# Swapping side chains on a minibinder for an Hpt domain

The starting design is an 85-residue minibinder that lays its first helix, two loops and part of its fourth helix against a mostly helical target, an Hpt domain-containing protein from Isoptericola.

Target: MTDSIEARGAEQDRDIEVMARAAVFPRTAARASVDHQPGDLMTVARAWHDLVEDLEGDERAVERFATIWLDLLPRRLAACRRALVAGDDDTARVRLLTLHSSAAMLGLDRFAKIAWRCQDALDASATGTSSARHLARDMIAEAQVSAGLVRTVLSQARWSKR

Starting design: MKRKRVVRIIRRLFRRFLRYYKKHPERFNFDDEELREYIRLIEEANDKEVSDEEVLELIKEIKNDPEAQEHFPFFLAVFFELLKE

Here is the predicted structure of the unmutated complex.
Amino acid sequence: MTDSIEARGAEQDRDIEVMARAAVFPRTAARASVDHQPGDLMTVARAWHDLVEDLEGDERAVERFATIWLDLLPRRLAACRRALVAGDDDTARVRLLTLHSSAAMLGLDRFAKIAWRCQDALDASATGTSSARHLARDMIAEAQVSAGLVRTVLSQARWSKR
Amino acid sequence: MKRKRVVRIIRRLFRRFLRYYKKHPERFNFDDEELREYIRLIEEANDKEVSDEEVLELIKEIKNDPEAQEHFPFFLAVFFELLKE
């Protein structure tokens, strides 16, 4: 559902359009056929319980962190793609580090792994930017799955009302 | 006791960040002296050589520095916001 995009201002619409081109609307069938793997949900839930323990039982703080992650995901992906297209490897590394670390904290292991491989590709060669761009497309496609996982766990946490 | 709880949680998150950093320190080899200084300060806070007040000042500095926030896990900034009462 993209109705919220249409209701936004011009600056927000531009950011969302970059996200939509880069992350949410790839032309691949893979995004349509797989929301998540069975073990992914358990991995995310385990990571969130670990965070809850770190926050001395504050489940709402973890839910808020996850919600903010969802809200920032389009902008973060767009910034990462812009840096890769521009050949700005230093900026790309910063953007990939942010994407990897925040996803790893939430247990989004498949997304985090692809982001890590993009960093490896940048580090590995003078020609690594092309490989990083291909991996970035995989990462952006995985972002849709990752967002779905986060939304699913948020629904369960609210449903459980612990 | 609220202040002590907040600092205890912040130190715990610093340890979590440092575990992440130590796994692949090469990922943080930016030519950015400010980033390296923030990492050093987080290491000191984890070593318990700094007071609770110094830990809170460090989080305040990171909160007021948008460029620094881009280099750390986003949750540090969100965590500070979520711990406001």

The binder's Arg5, Arg8, Arg12 and Arg16 form salt bridges with the target's acidic Asp54 and Glu56. Its Tyr20, Phe28 and Phe30 gather around the target's Leu97, while its Arg27 reaches the target's Trp116 and Asp120.

All structures and outcomes here come from computer prediction rather than measurement. Each mutant is built on the best design so far, the baseline, and compared with it.

## F75Q

The predicted effect of F75Q on binding is an improvement. Neither side chain at this fourth-helix position holds a steady contact with the target, so the cause is unclear, though the binder's Tyr20 now rests against the target's Trp116. The swap joins the baseline.

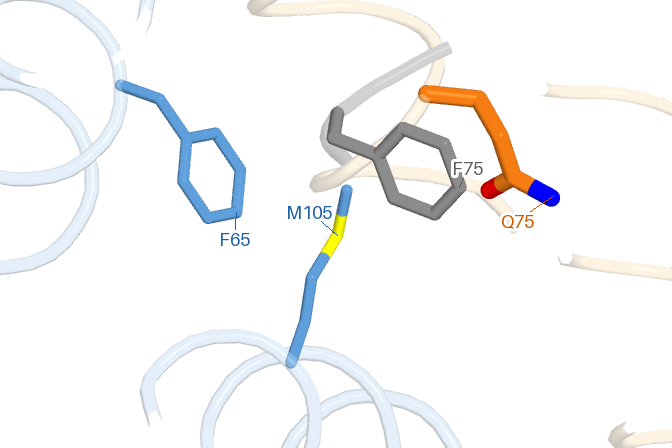
F75Q near the target's Phe65 and Met105, with the old side chain gray, the new one orange and target residues blue. Throughout, dashed lines are the polar contacts of just the one model drawn; the description keeps to bonds found in a majority of the models.

## R16H + V78I

With R16H + V78I, affinity will probably fall sharply. In the baseline, Arg16 pairs with the target's Asp54, and Val78 sits against the target's Leu55 and Phe65. The mutant cannot be placed reliably, and either swap could be responsible.

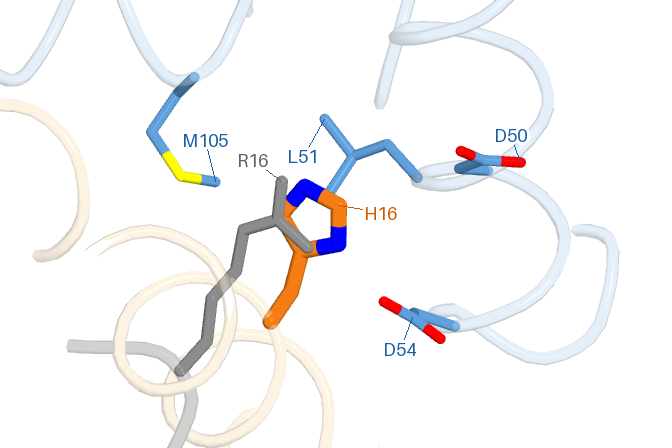
R16H beside the target's Leu51, Asp54 and Met105.

## F30E

If the binder takes on F30E, its engagement will likely be badly impaired. The loop residue Phe30 covers the target's Arg93, Val94 and Leu97, and with glutamate no convincing pose emerges. A charge is presumably a poor substitute for a ring on this largely greasy patch.

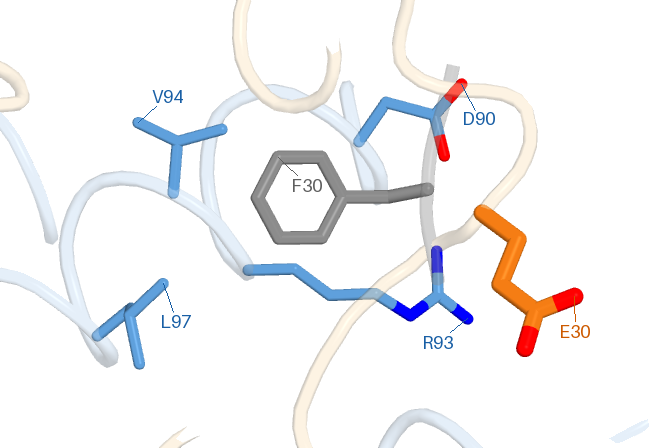
F30E, laid onto the baseline pose, near the target's Arg93, Val94 and Leu97.

## E70A

The modelled effect of E70A is weaker binding. The loop residue Glu70 makes a backbone hydrogen bond to the target's Thr98, whereas alanine settles against the target's Val94 and Leu97. The pose shifts, and the binder's Tyr20 leaves the target's Leu97 and Ser101, which may outweigh the new packing.

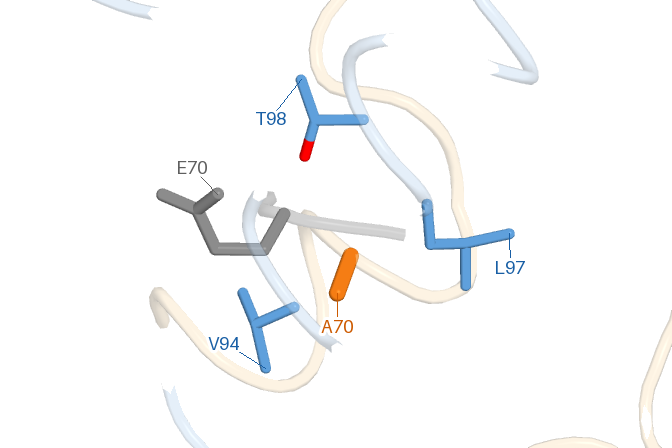
E70A by the target's Val94, Leu97 and Thr98, with the old binder laid onto the new pose.

## E70M

With E70M, affinity will probably decrease. Methionine keeps the backbone bond to the target's Thr98 and leans on the target's Arg95, so the local contacts offer no explanation. Farther off, the binder's Tyr20 loses touch with the target's Trp116.

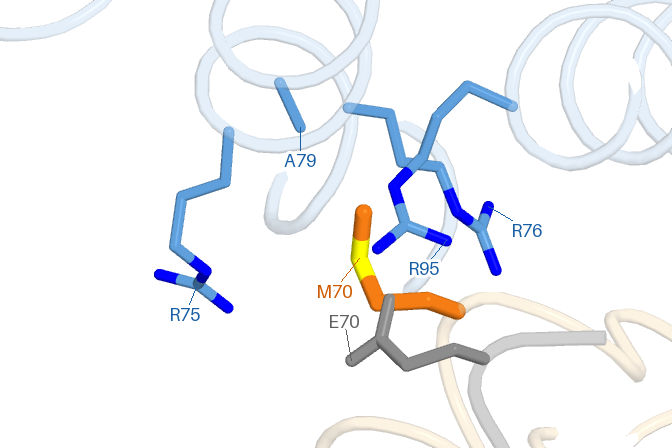
E70M near the target's Arg76 and Arg95.

## F30Q

F30Q will likely impair engagement. Glutamine makes no lasting contact where phenylalanine covered the target's Arg93, Val94 and Leu97. Even an uncharged polar group seems unable to stand in for the ring.

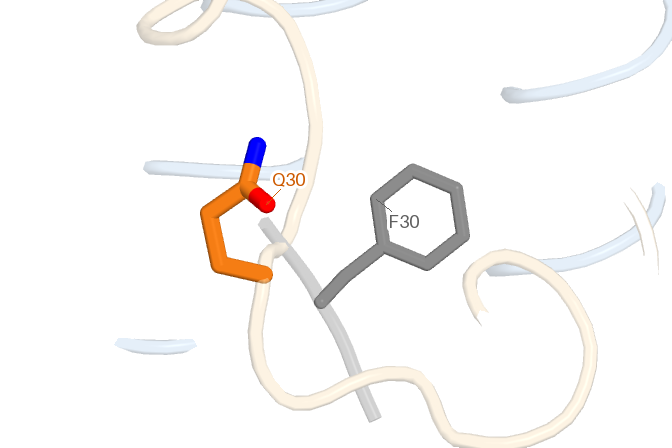
F30Q, with the old binder laid onto the new pose and no target residue close enough to draw.

## H24N

The computed effect of H24N is better binding. Both histidine and the smaller asparagine lie against the target's Trp116 from the loop after the first helix, so the contacts leave the gain unexplained. Asn24 joins Gln75 in the baseline.

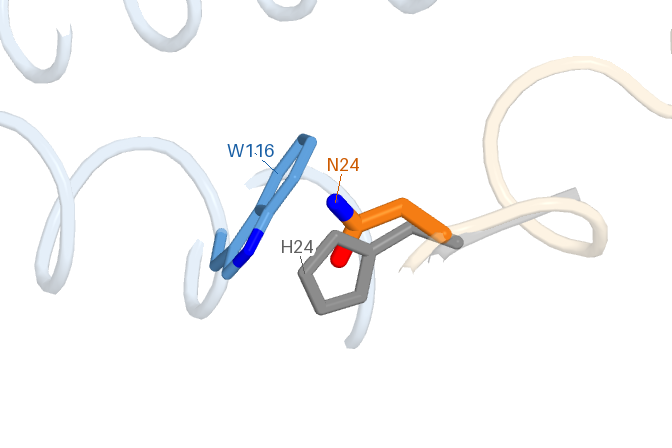
H24N beside the target's Trp116.

## R16N + E85W

With R16N + E85W, affinity will probably drop steeply. Asn16 offers the target's Asp54 only a hydrogen bond in place of a salt bridge, and gives up packing on the target's Leu51. At the binder's tail, Trp85 finds no steady partner, whereas Glu85 paired with the target's Arg64. Either lost charge pair could matter.

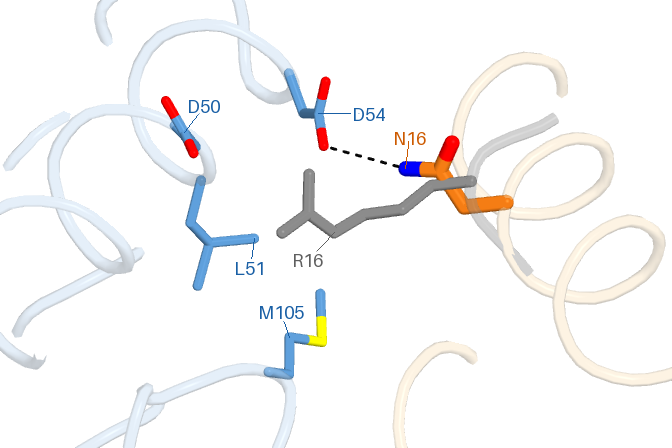
R16N near the target's Leu51, Asp54 and Met105.

## E70M + L82I

If the binder takes on E70M + L82I, its engagement will likely be enhanced. Leu82, in the fourth helix, has no steady contact, but isoleucine nestles among the target's Ala61, Arg64, Phe65 and Ile68. Met70 packs against the target's Arg95, replacing glutamate's salt bridge there and its backbone bond to the target's Thr98.

Since E70M alone lost ground on an earlier baseline, the branched isoleucine filling a nonpolar patch is the likelier cause, but it is never tested alone. Both swaps carry forward.

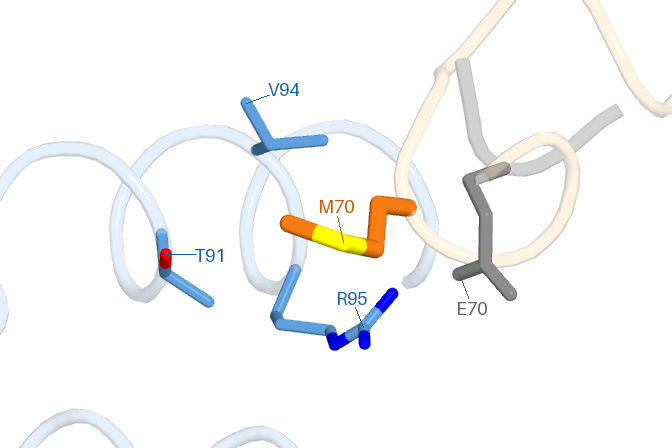
E70M beside the target's Thr91, Val94 and Arg95.

## P73F

The predicted effect of P73F is a large reduction in binding. Neither residue steadily touches the target, yet the binder's Arg27, Met70 and Ile82 all lose some contact. Proline may help shape the fourth helix in a way that a bulky ring cannot.

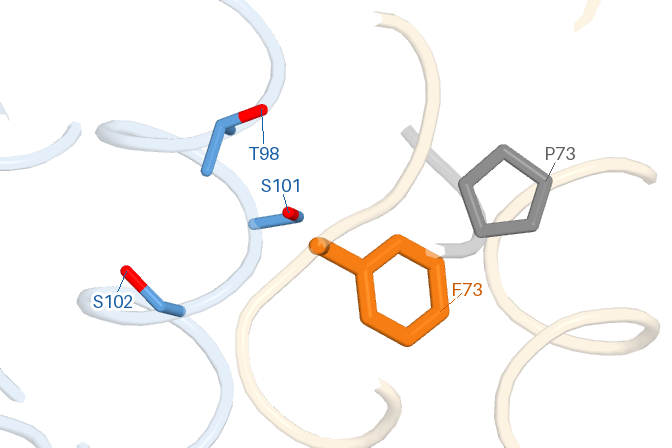
P73F near the target's Thr98, Ser101 and Ser102, with the old binder laid onto the new pose.

## R16E + F72M

With R16E + F72M, affinity will probably plummet. No reliable pose remains. Glu16 would put a negative charge beside the target's Asp54, and Met72 removes a ring that sat on the target's Leu97 and Ser101. Their shares of the loss cannot be separated.

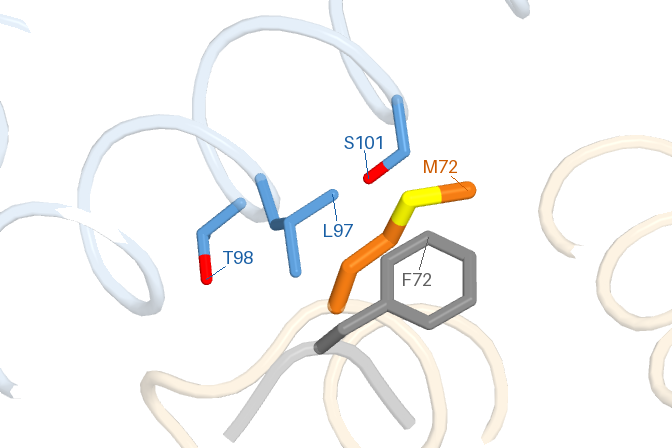
F72M, laid onto the baseline pose, by the target's Leu97, Thr98 and Ser101.

## R27K + F30M

R27K + F30M will likely impair engagement severely. Arg27 hydrogen bonds to the target's Trp116 backbone and Gln119 and pairs with its Asp120, while Phe30 covers the patch around the target's Val94. Changing both of these loop residues leaves the docking uncertain, and neither swap can be singled out.

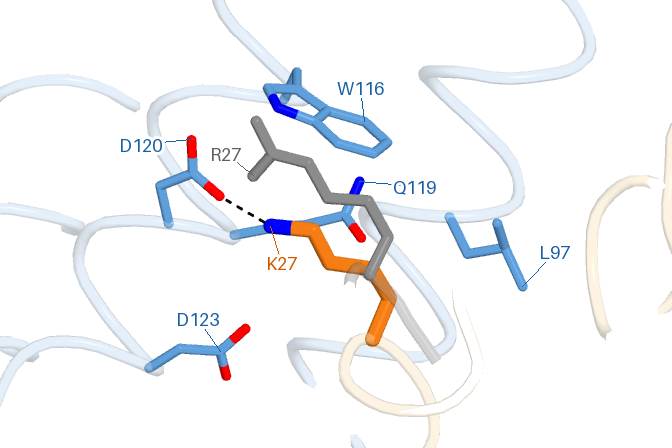
R27K near the target's Trp116, Gln119 and Asp120.

## R16H

The modelled effect of R16H alone is much weaker binding, with no dependable pose. Histidine is short and mostly neutral, so it probably cannot replace arginine's salt bridge to the target's Asp54. This swap could by itself account for the earlier R16H + V78I result.

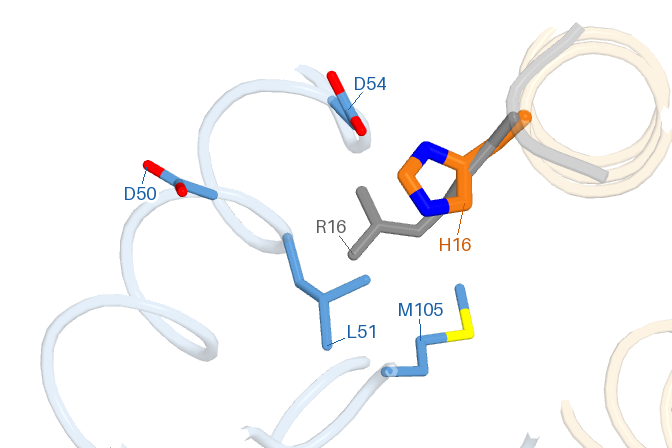
R16H beside the target's Asp50, Leu51 and Asp54.

## F30K

With F30K, affinity will probably decrease greatly. Lysine keeps none of the ring's packing on the target's Arg93, Val94 and Leu97, and the pose shifts. Acidic, neutral polar and basic replacements all fare poorly, suggesting that this spot needs nonpolar bulk.

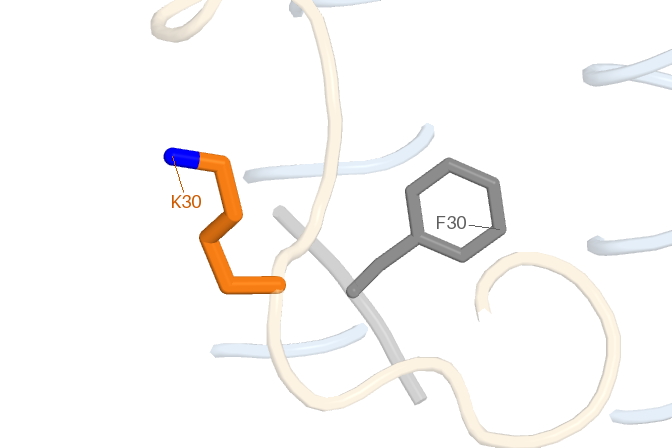
F30K, with the old binder laid onto the new pose and no target residue near enough to show.

## R27K + F79L

If the binder takes on R27K + F79L, its engagement will likely suffer badly. Lys27 keeps most of arginine's contacts, including the salt bridge, but drops a hydrogen bond to the target's Gln119. In the fourth helix, Phe79 spans the target's Leu51, Leu55, Phe65 and Met105, whereas leucine reaches only Phe65. Both changes may contribute.

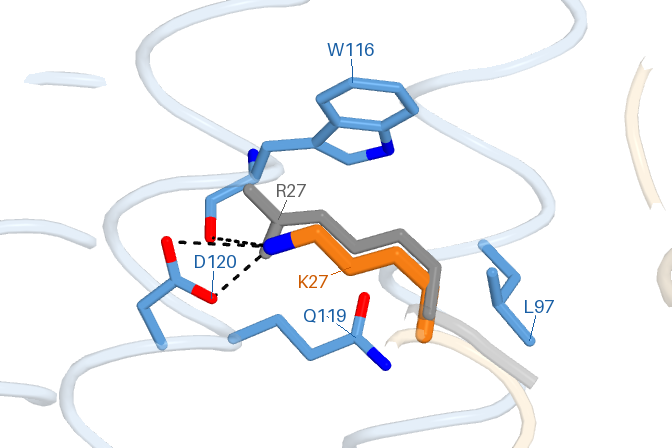
R27K by the target's Trp116, Gln119 and Asp120.

## F79V

The computed effect of F79V is reduced binding. Valine loses hold of the whole hydrophobic pocket that Phe79 occupied, and the pose shifts. As with leucine, the side chain appears too small to fill the space.

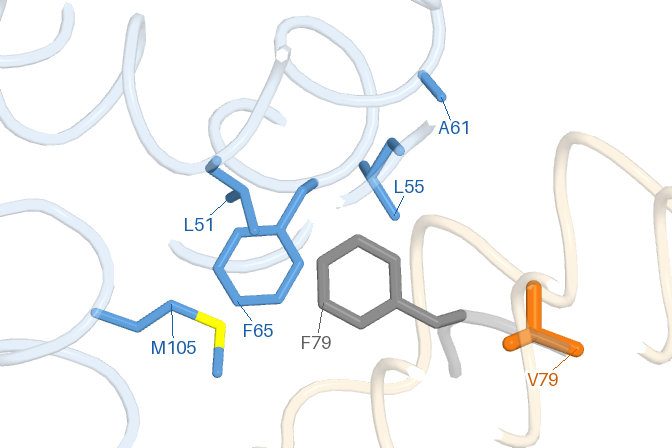
F79V near the target's Leu51, Leu55, Phe65 and Met105.

## H71L

With H71L, affinity will probably decline. Histidine and leucine both merely graze the target's Val94 and Thr98 from this loop, which explains little. Elsewhere, the binder's Asn24 slips off the target's Trp116.

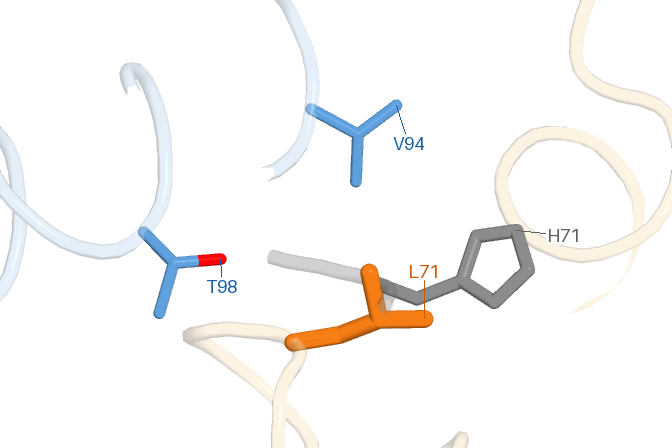
H71L beside the target's Val94 and Thr98.

## What this target wants

The best design carries H24N + E70M + F75Q + L82I. It is predicted to bind far better than the start, with a confidently modelled interface.

Final design: MKRKRVVRIIRRLFRRFLRYYKKNPERFNFDDEELREYIRLIEEANDKEVSDEEVLELIKEIKNDPEAQMHFPFQLAVFFEILKE

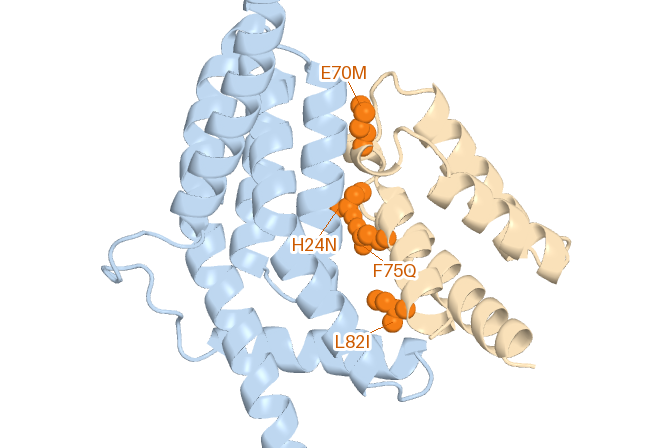
The final complex, with the target pale blue, the binder pale orange and the changed side chains as orange spheres.

The predictions favor arginines along the binder's first helix, facing the target's Asp54, Glu56 and Asp58. Arg16 has the clearest support, as every mutant replacing it does much worse.

They also favor large nonpolar side chains on two target patches. The binder's Phe28, Phe30 and Phe72 cover the one around Leu97, and its Val78, Phe79 and Ile82 cover the one around Phe65. Beside these, Gln75 in the final model packs on the target's Phe65 and hydrogen bonds to its Ser101. The binder's Tyr20, Asn24 and Arg27 surround the target's Trp116, though the case for arginine over lysine at 27 rests on paired swaps.

In the binder, the predictions argue against polar or charged residues at 30, smaller ones at 79, histidine at 16, leucine at 71 and phenylalanine in place of Pro73. Met70 comes out ahead only alongside Ile82, so it is best regarded as tolerated.